# Changing a minibinder against an acylphosphatase-like protein

The target is an acylphosphatase-like domain-containing protein from the Parcubacteria group.

Target sequence: MIKSIESTIWGKSLNHKYVLWVYNNATRLELKGIVFFKNDGSIKIIAEGEEKNLLFFIKKLQCGRYFFPIFSQIENFSIVWQTPKHEFENFSISEALE

Starting binder sequence: MRRTRRFRFRINGNVIRLEIIVDEDADTITQEYTILEPGPEPVPLFLPPPEGSTEEIARAVLRQLPGAELLEAEEED

This is the structural model for those sequences.
Amino acid sequence: MIKSIESTIWGKSLNHKYVLWVYNNATRLELKGIVFFKNDGSIKIIAEGEEKNLLFFIKKLQCGRYFFPIFSQIENFSIVWQTPKHEFENFSISEALE
Amino acid sequence: MRRTRRFRFRINGNVIRLEIIVDEDADTITQEYTILEPGPEPVPLFLPPPEGSTEEIARAVLRQLPGAELLEAEEED
Repeated sequence: MIKSIESTIWGKSLNHKYVLWVYNNATRLELKGIVFFKNDGSIKIIAEGEEKNLLFFIKKLQCGRYFFPIFSQIENFSIVWQTPKHEFENFSISEALE
Repeated sequence: MRRTRRFRFRINGNVIRLEIIVDEDADTITQEYTILEPGPEPVPLFLPPPEGSTEEIARAVLRQLPGAELLEAEEED
């Protein structure tokens, strides 16, 4: 069953290495969506795909911060399960914020 | 109609808050995790079930995280 999540991650020292790691994992799990930095320095993720793969993705997001401990400290982590909109053809990284 | 459950756990020396918000009007389930007091060791994340009684949810979390302690559980309508 296809599901959708919207996640926001707040923390100190979140960087491009973490964003790239998110992108690689989402692509490997055949998810569609987007990841980008918001103006406040937090990271936003929208991901759609098979529920089993989304659950695994969420666990990897959490465990991934333990593999990048030097500069990444998640202070708050939000997951919103929502109705899929089927808006994405692949998983991408946004290079610009509006 | 929104239902909010709030939990505080001690895990690996960290104190965290978990909030689960079921919003029937928006058809969403929000799971929010906040580190209230950081500890020396990382907190492994866990996926509490979105449904169940407050006790059932707390028990499911504690089952996933041996050594964790439930400090507080509250429910709002």

All structures and binding effects described here are computed predictions, not measurements.

## T30→L

The first candidate replaces a threonine on the binder's third strand with leucine, and predicted binding is essentially unchanged. T30 rests against the target's V80, and so does L30, while the binder's E32 picks up contacts with the target's N76 and S78. Leucine is a reasonable partner for valine, but threonine's methyl group may already supply what this spot needs. The starting sequence remains the working design.

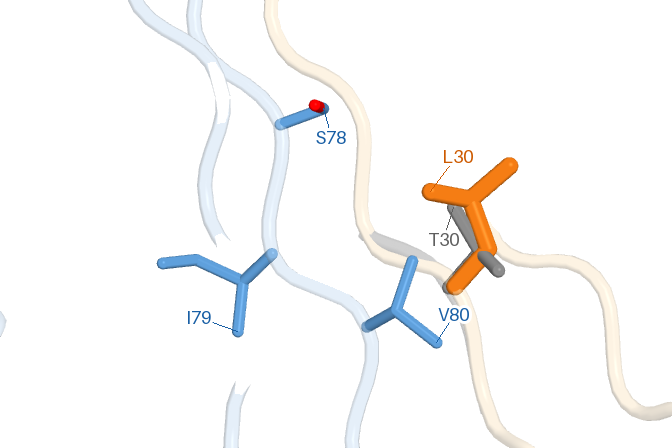
T30→L beside the target's S78, I79 and V80, with the old side chain in gray, the new one in orange and target residues in blue. Dashes in these pictures mark polar contacts in a single prediction; the text counts only contacts that most of the models share.

## I35→M

Farther along that strand, methionine takes the place of isoleucine. Computed binding hardly moves. Both residues form a backbone-to-backbone hydrogen bond with the target's E75, the kind that joins neighboring strands in a sheet and needs no particular side chain. The binder's L45 also gains contact with the target's C63, to no clear benefit, and I35 stays.

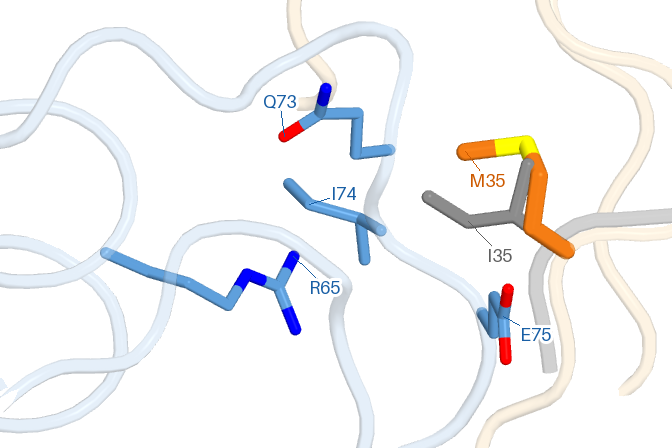
I35→M with the target's R65, Q73, I74 and E75.

## D27→I

Swapping aspartate for isoleucine near the start of the third strand leaves predicted binding about where it was. Either residue only grazes the target's W81, Q82 and T83, so a hydrophobic side chain probably finds little to bury itself against. The binder's E32 adds a contact with the target's S78, but the change is not kept.

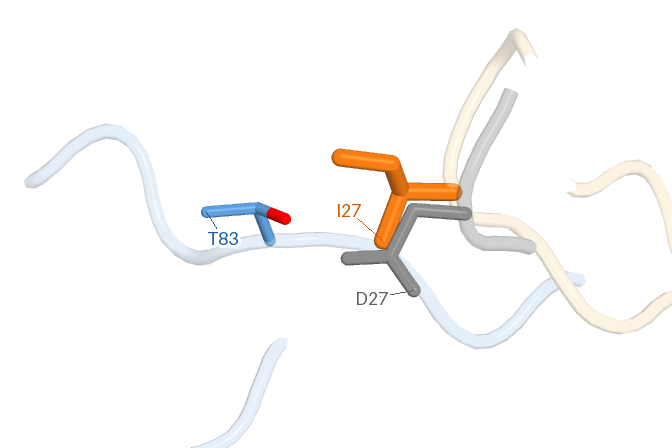
D27→I near the target's T83.

## L47→R

This candidate puts arginine in place of a leucine in a binder loop, and computed binding goes down. L47 lies against I58 on a target helix. The arginine version cannot be placed reliably, so its contacts are unknown. One possibility is that a long, charged side chain is hard to accommodate beside that hydrophobic surface. The working design keeps L47.

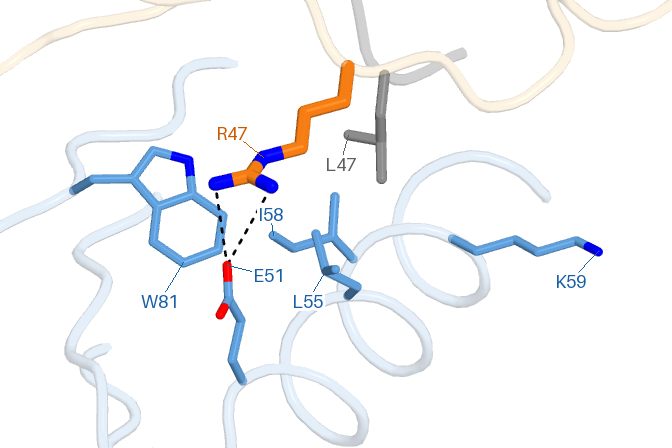
L47→R among the target's E51, L55, I58, K59 and W81.

## L47→G

With glycine at the same loop position, predicted binding is roughly unchanged. The contact with the target's I58 disappears, and G47 merely brushes the target's L55. Leucine's packing therefore seems dispensable, which suggests that arginine's penalty comes from the charge or bulk it adds. Glycine offers no advantage and is set aside.

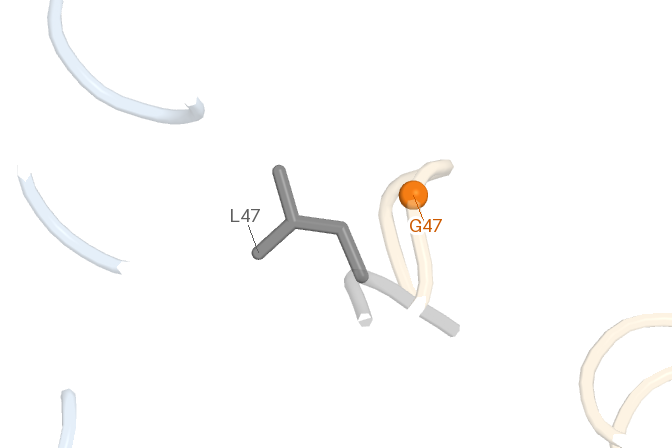
L47→G, with the old binder overlaid on the new pose and no target residue near enough to draw.

## F46→E

Next door in the loop, phenylalanine becomes glutamate, and computed binding holds about level. F46 uses its backbone to hydrogen-bond with the target's Q62, whereas E46 leans against the target's K59. Glutamate and lysine carry opposite charges, but the model shows no salt bridge between them. The exchange of contacts appears to be an even trade, and F46 is retained.

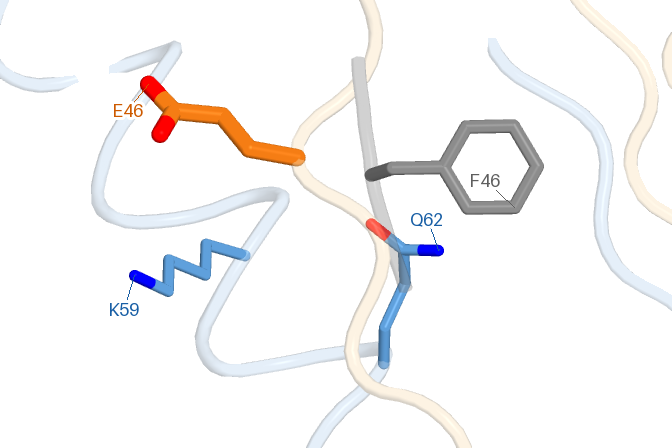
F46→E with the target's K59 and Q62.

## V43→L

Lengthening this loop valine to leucine makes little difference to predicted binding. The backbone of V43 hydrogen-bonds to the target's Y66, while L43 has no lasting contact with the target. Meanwhile the binder's L45 comes against the target's K59. Either the lost bond matters little or the loop compensates for it. The working design still has valine.

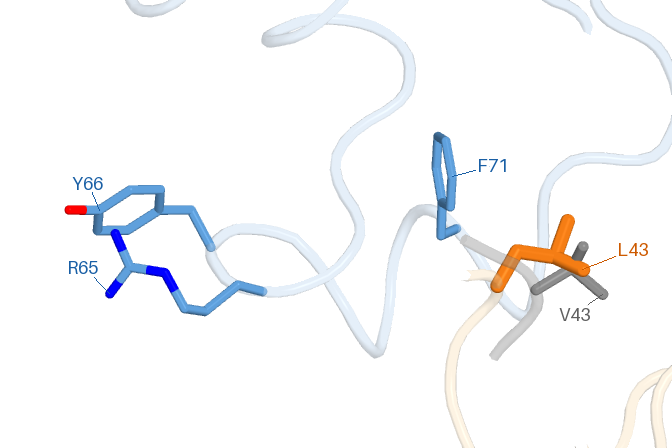
V43→L alongside the target's R65, Y66 and F71.

## Q31→G

Computed binding goes down when glycine replaces the glutamine in the middle of the third strand. Q31 pairs its backbone with that of the target's I79 and also hydrogen-bonds to the target's W81. The glycine candidate gives no trustworthy pose for comparison. Glycine is flexible and a poor strand former, so it may loosen the pairing while leaving those hydrophobic target residues less covered. The change is dropped.

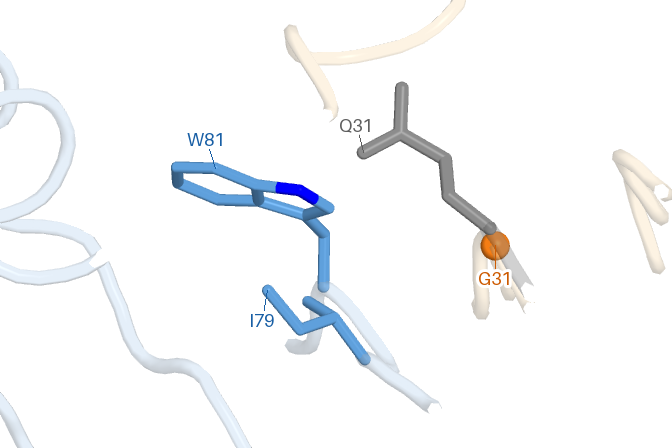
Q31→G with the target's I79 and W81.

## Q31→K

Lysine is tried at the same position, and predicted binding is sharply reduced. Again the pose is too uncertain to show what becomes of glutamine's bonds to the target's I79 and W81. A plausible explanation is that lysine brings a full charge next to largely nonpolar side chains, where shedding water would be costly. Q31 stays in the working design.

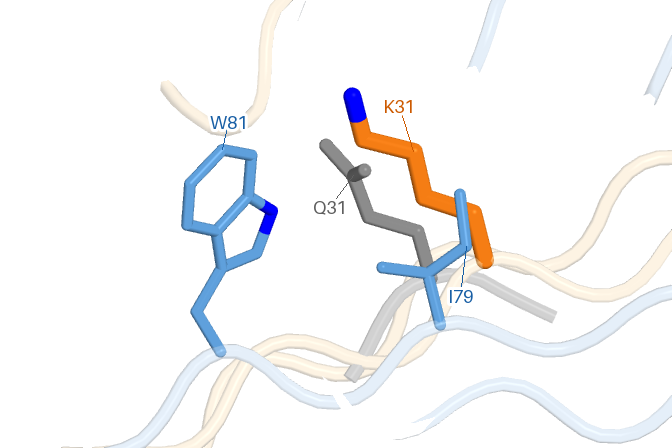
Q31→K beside the target's I79 and W81.

## Y33→W

Exchanging this strand tyrosine for tryptophan leaves computed binding much the same. Y33 pairs backbones with the target's F77, packs against it, and makes a backbone hydrogen bond to the target's N76. W33 preserves only the pairing with F77. The larger ring finds no new partner, yet losing tyrosine's other contacts seems to cost little. Tryptophan is not adopted.

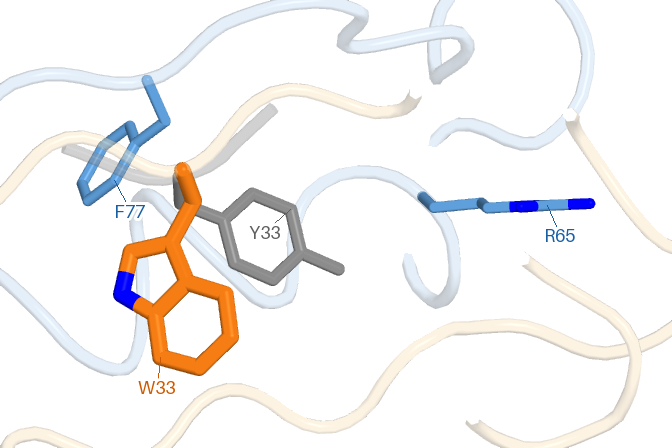
Y33→W with the target's R65 and F77.

## I35→S

Small, polar serine now replaces the strand isoleucine at position 35, with no real shift in predicted binding. The backbone bond to the target's E75 survives, just as it does with methionine. That such different neutral side chains fare alike suggests the position contributes mainly through its backbone. I35 is kept.

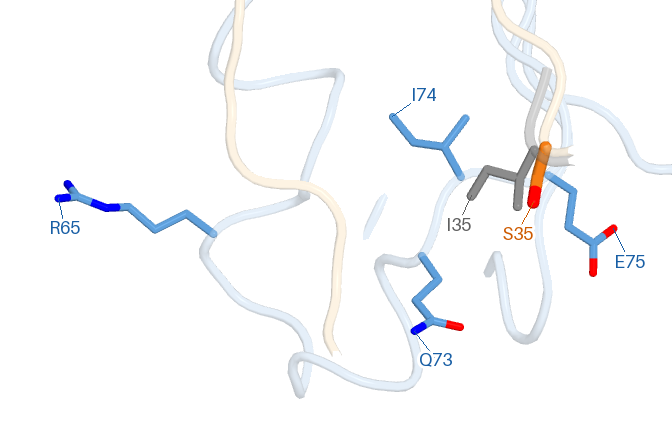
I35→S near the target's R65, Q73, I74 and E75.

## D27→L

Predicted binding is about the same with leucine at strand position 27. Like aspartate and isoleucine, it only skims the target's W81, Q82 and T83. New contacts from the binder's L45 to the target's K59 and C63 bring no evident gain. Extra hydrophobic surface appears to go unused at this edge of the interface, and D27 remains.

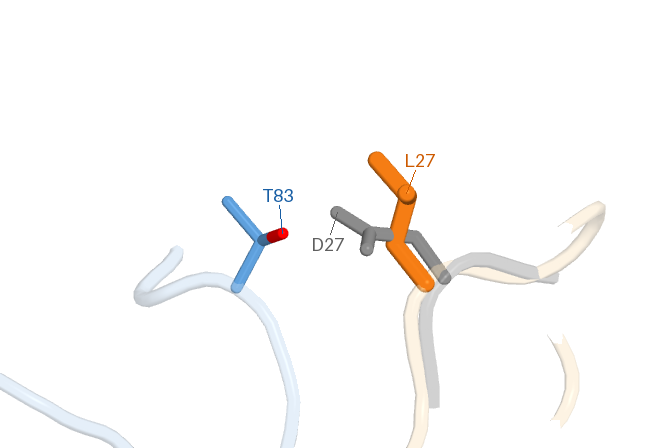
D27→L next to the target's T83.

## E32→L

Turning this strand glutamate into leucine has little effect on computed binding. E32 hydrogen-bonds to the target's N76. Leucine's side chain cannot do that and settles against the target's S78 instead, while the binder's L45 reaches the target's K59. The new packing may offset the lost polar contact, and the working design keeps E32.

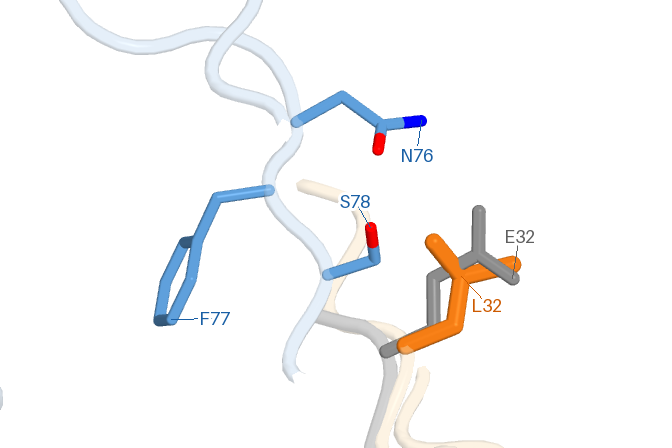
E32→L across from the target's N76, F77 and S78.

## Q31→I

Isoleucine replaces the mid-strand glutamine, and computed binding goes up. I31 holds on to the backbone pairing with the target's I79 but gives up the hydrogen bond to W81. Elsewhere, the binder's E32, L47 and P49 gain contacts with the target's S78, F77 and L55, respectively.

Glutamine's bond to W81 is evidently not essential, so its loss alone is unlikely to explain the glycine and lysine results. Isoleucine is uncharged and branches close to the backbone, a shape that favors strands. It may steady the pairing and suit the nonpolar surroundings, where glycine is too flexible and lysine too polar. I31 joins the working design.

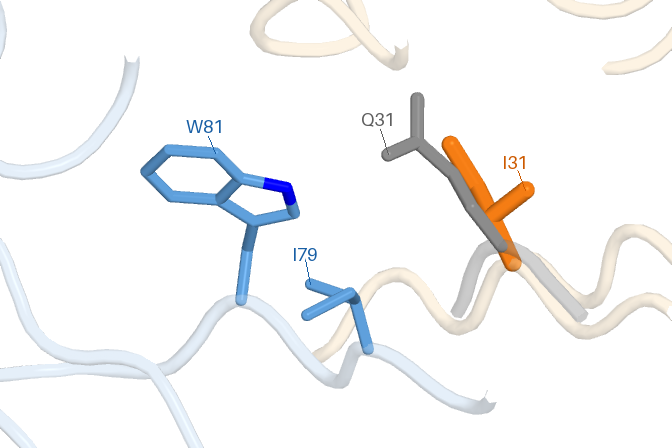
Q31→I with the target's I79 and W81.

## L65→H

On the design that now carries I31, a loop leucine becomes histidine. Predicted binding is reduced. Neither residue has a consistent contact with the target, yet the interface shifts: the binder's F46, L47 and P49 lose their respective contacts with the target's K59, F77 and L55, while the binder's L45 gains the target's I58 and Q62. The effect is presumably indirect, perhaps because leucine supports the binder's own fold better than the more polar histidine does. L65 is retained.

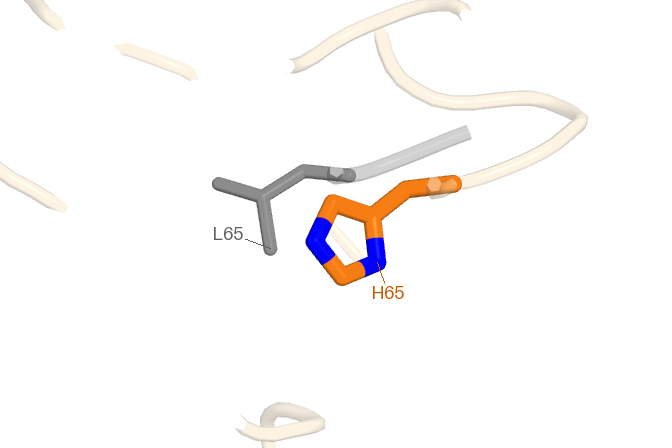
L65→H, with no target residue close enough to be shown.

## T28→L

Putting leucine in place of this third-strand threonine sends computed binding far down. Both residues sit against the target's V80 and Q82, so the contacts do not explain the drop. Threonine's compact, strand-favoring shape or its hydroxyl group could matter here, although the same substitution is tolerated at position 30. The change is discarded.

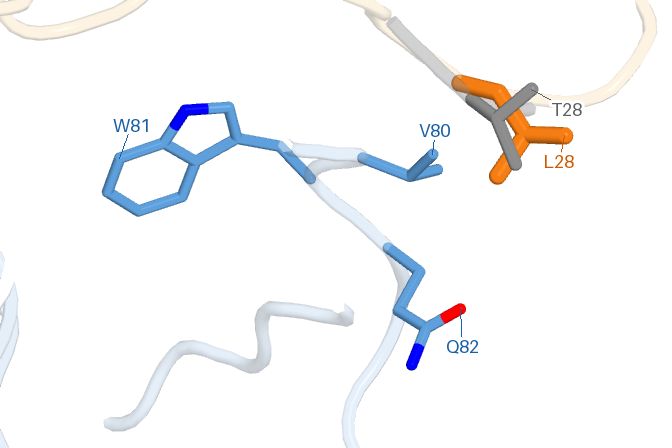
T28→L beside the target's V80, W81 and Q82.

## Y33→R

With arginine replacing the strand tyrosine, predicted binding is greatly improved. R33 keeps both the backbone pairing and the packing with the target's F77. It loses tyrosine's backbone bond to the target's N76 and makes a hydrogen bond to the backbone of the target's I74.

Along the strand, the binder's I29, E32 and I35 gain packing against the target's W81, N76 and Q73, respectively. The loop gives some ground: L45 loses a backbone bond to the target's Q62, and F46 and L47 part from the target's K59 and F77.

Arginine may suit this site because its long stem can lie against a ring while its tip donates a hydrogen bond to a backbone carbonyl. Tryptophan shows neither interaction, so size alone does not seem to be the reason. R33 is carried forward alongside I31.

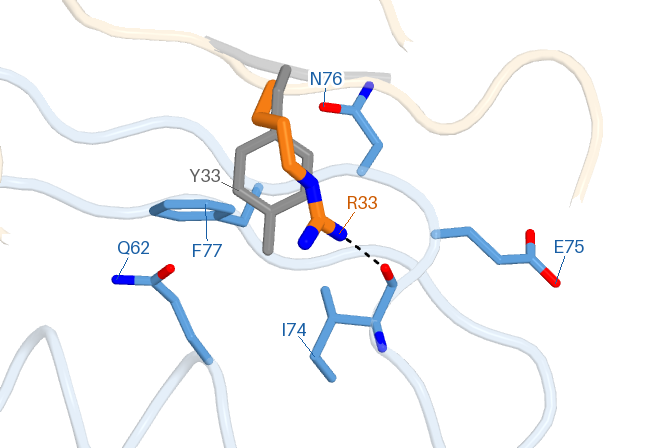
Y33→R among the target's Q62, I74, E75, N76 and F77.

## I35→R

This candidate places another arginine two residues along the strand, and computed binding goes down steeply. R35 retains isoleucine's backbone pairing with the target's E75 and its packing against Q73, and even adds a salt bridge to E75 and a hydrogen bond to Q73.

The losses lie elsewhere. The binder's R33 no longer bonds to the backbone of the target's I74, and its T28 and I29 lose packing against the target's Q82 and W81. Side chains two apart share a face of a strand, so the arginines may repel or crowd each other. Methionine and serine, tolerated here earlier, are uncharged and were tried beside Y33. The working design keeps I35.

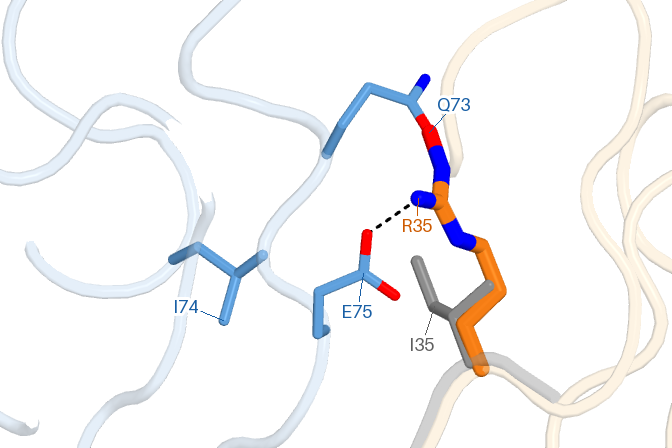
I35→R with the target's Q73, I74 and E75.

## The final design: Q31→I and Y33→R

The best design overall combines Q31→I and Y33→R. Its predicted binding is greatly improved over the start, and its interface is modelled with confidence.

Final binder sequence: MRRTRRFRFRINGNVIRLEIIVDEDADTITIERTILEPGPEPVPLFLPPPEGSTEEIARAVLRQLPGAELLEAEEED

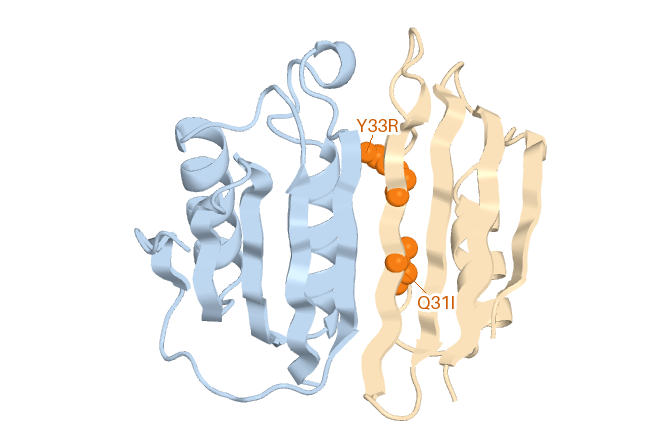
The whole final complex, with the target in pale blue, the binder in pale orange and the side chains changed by Q31→I and Y33→R as orange spheres.

## What this target wants from a binder

The predictions favor a binder strand that pairs with a target strand, with binder positions 29, 31, 33 and 35 bonded backbone to backbone with the target's W81, I79, F77 and E75. Between them, the binder's T28 and T30 cover the target's V80, and its E32 and T34 hydrogen-bond to the target's N76. The binder loop from L45 to P50 adds a second surface, lying along the target helix from E51 to C63 and reaching F77, I79 and W81.

The favored side chains are a branched, hydrophobic isoleucine at position 31 and an arginine at 33 that can both pack against the target's F77 and reach the backbone of I74. Threonine at 28 and leucine at 65 are worth preserving, though each was compared with only one alternative. Positions 27, 30, 32, 43 and 46 accept the changes tried without benefit, as do 35 and 47 when the replacement is uncharged.

The predictions disfavor glycine or lysine at 31, leucine at 28, histidine at 65, arginine at 47, and arginine at 35 alongside R33. That last case shows why a change is best judged across the whole interface: a new salt bridge can come with much weaker predicted binding when contacts elsewhere along the strand are lost.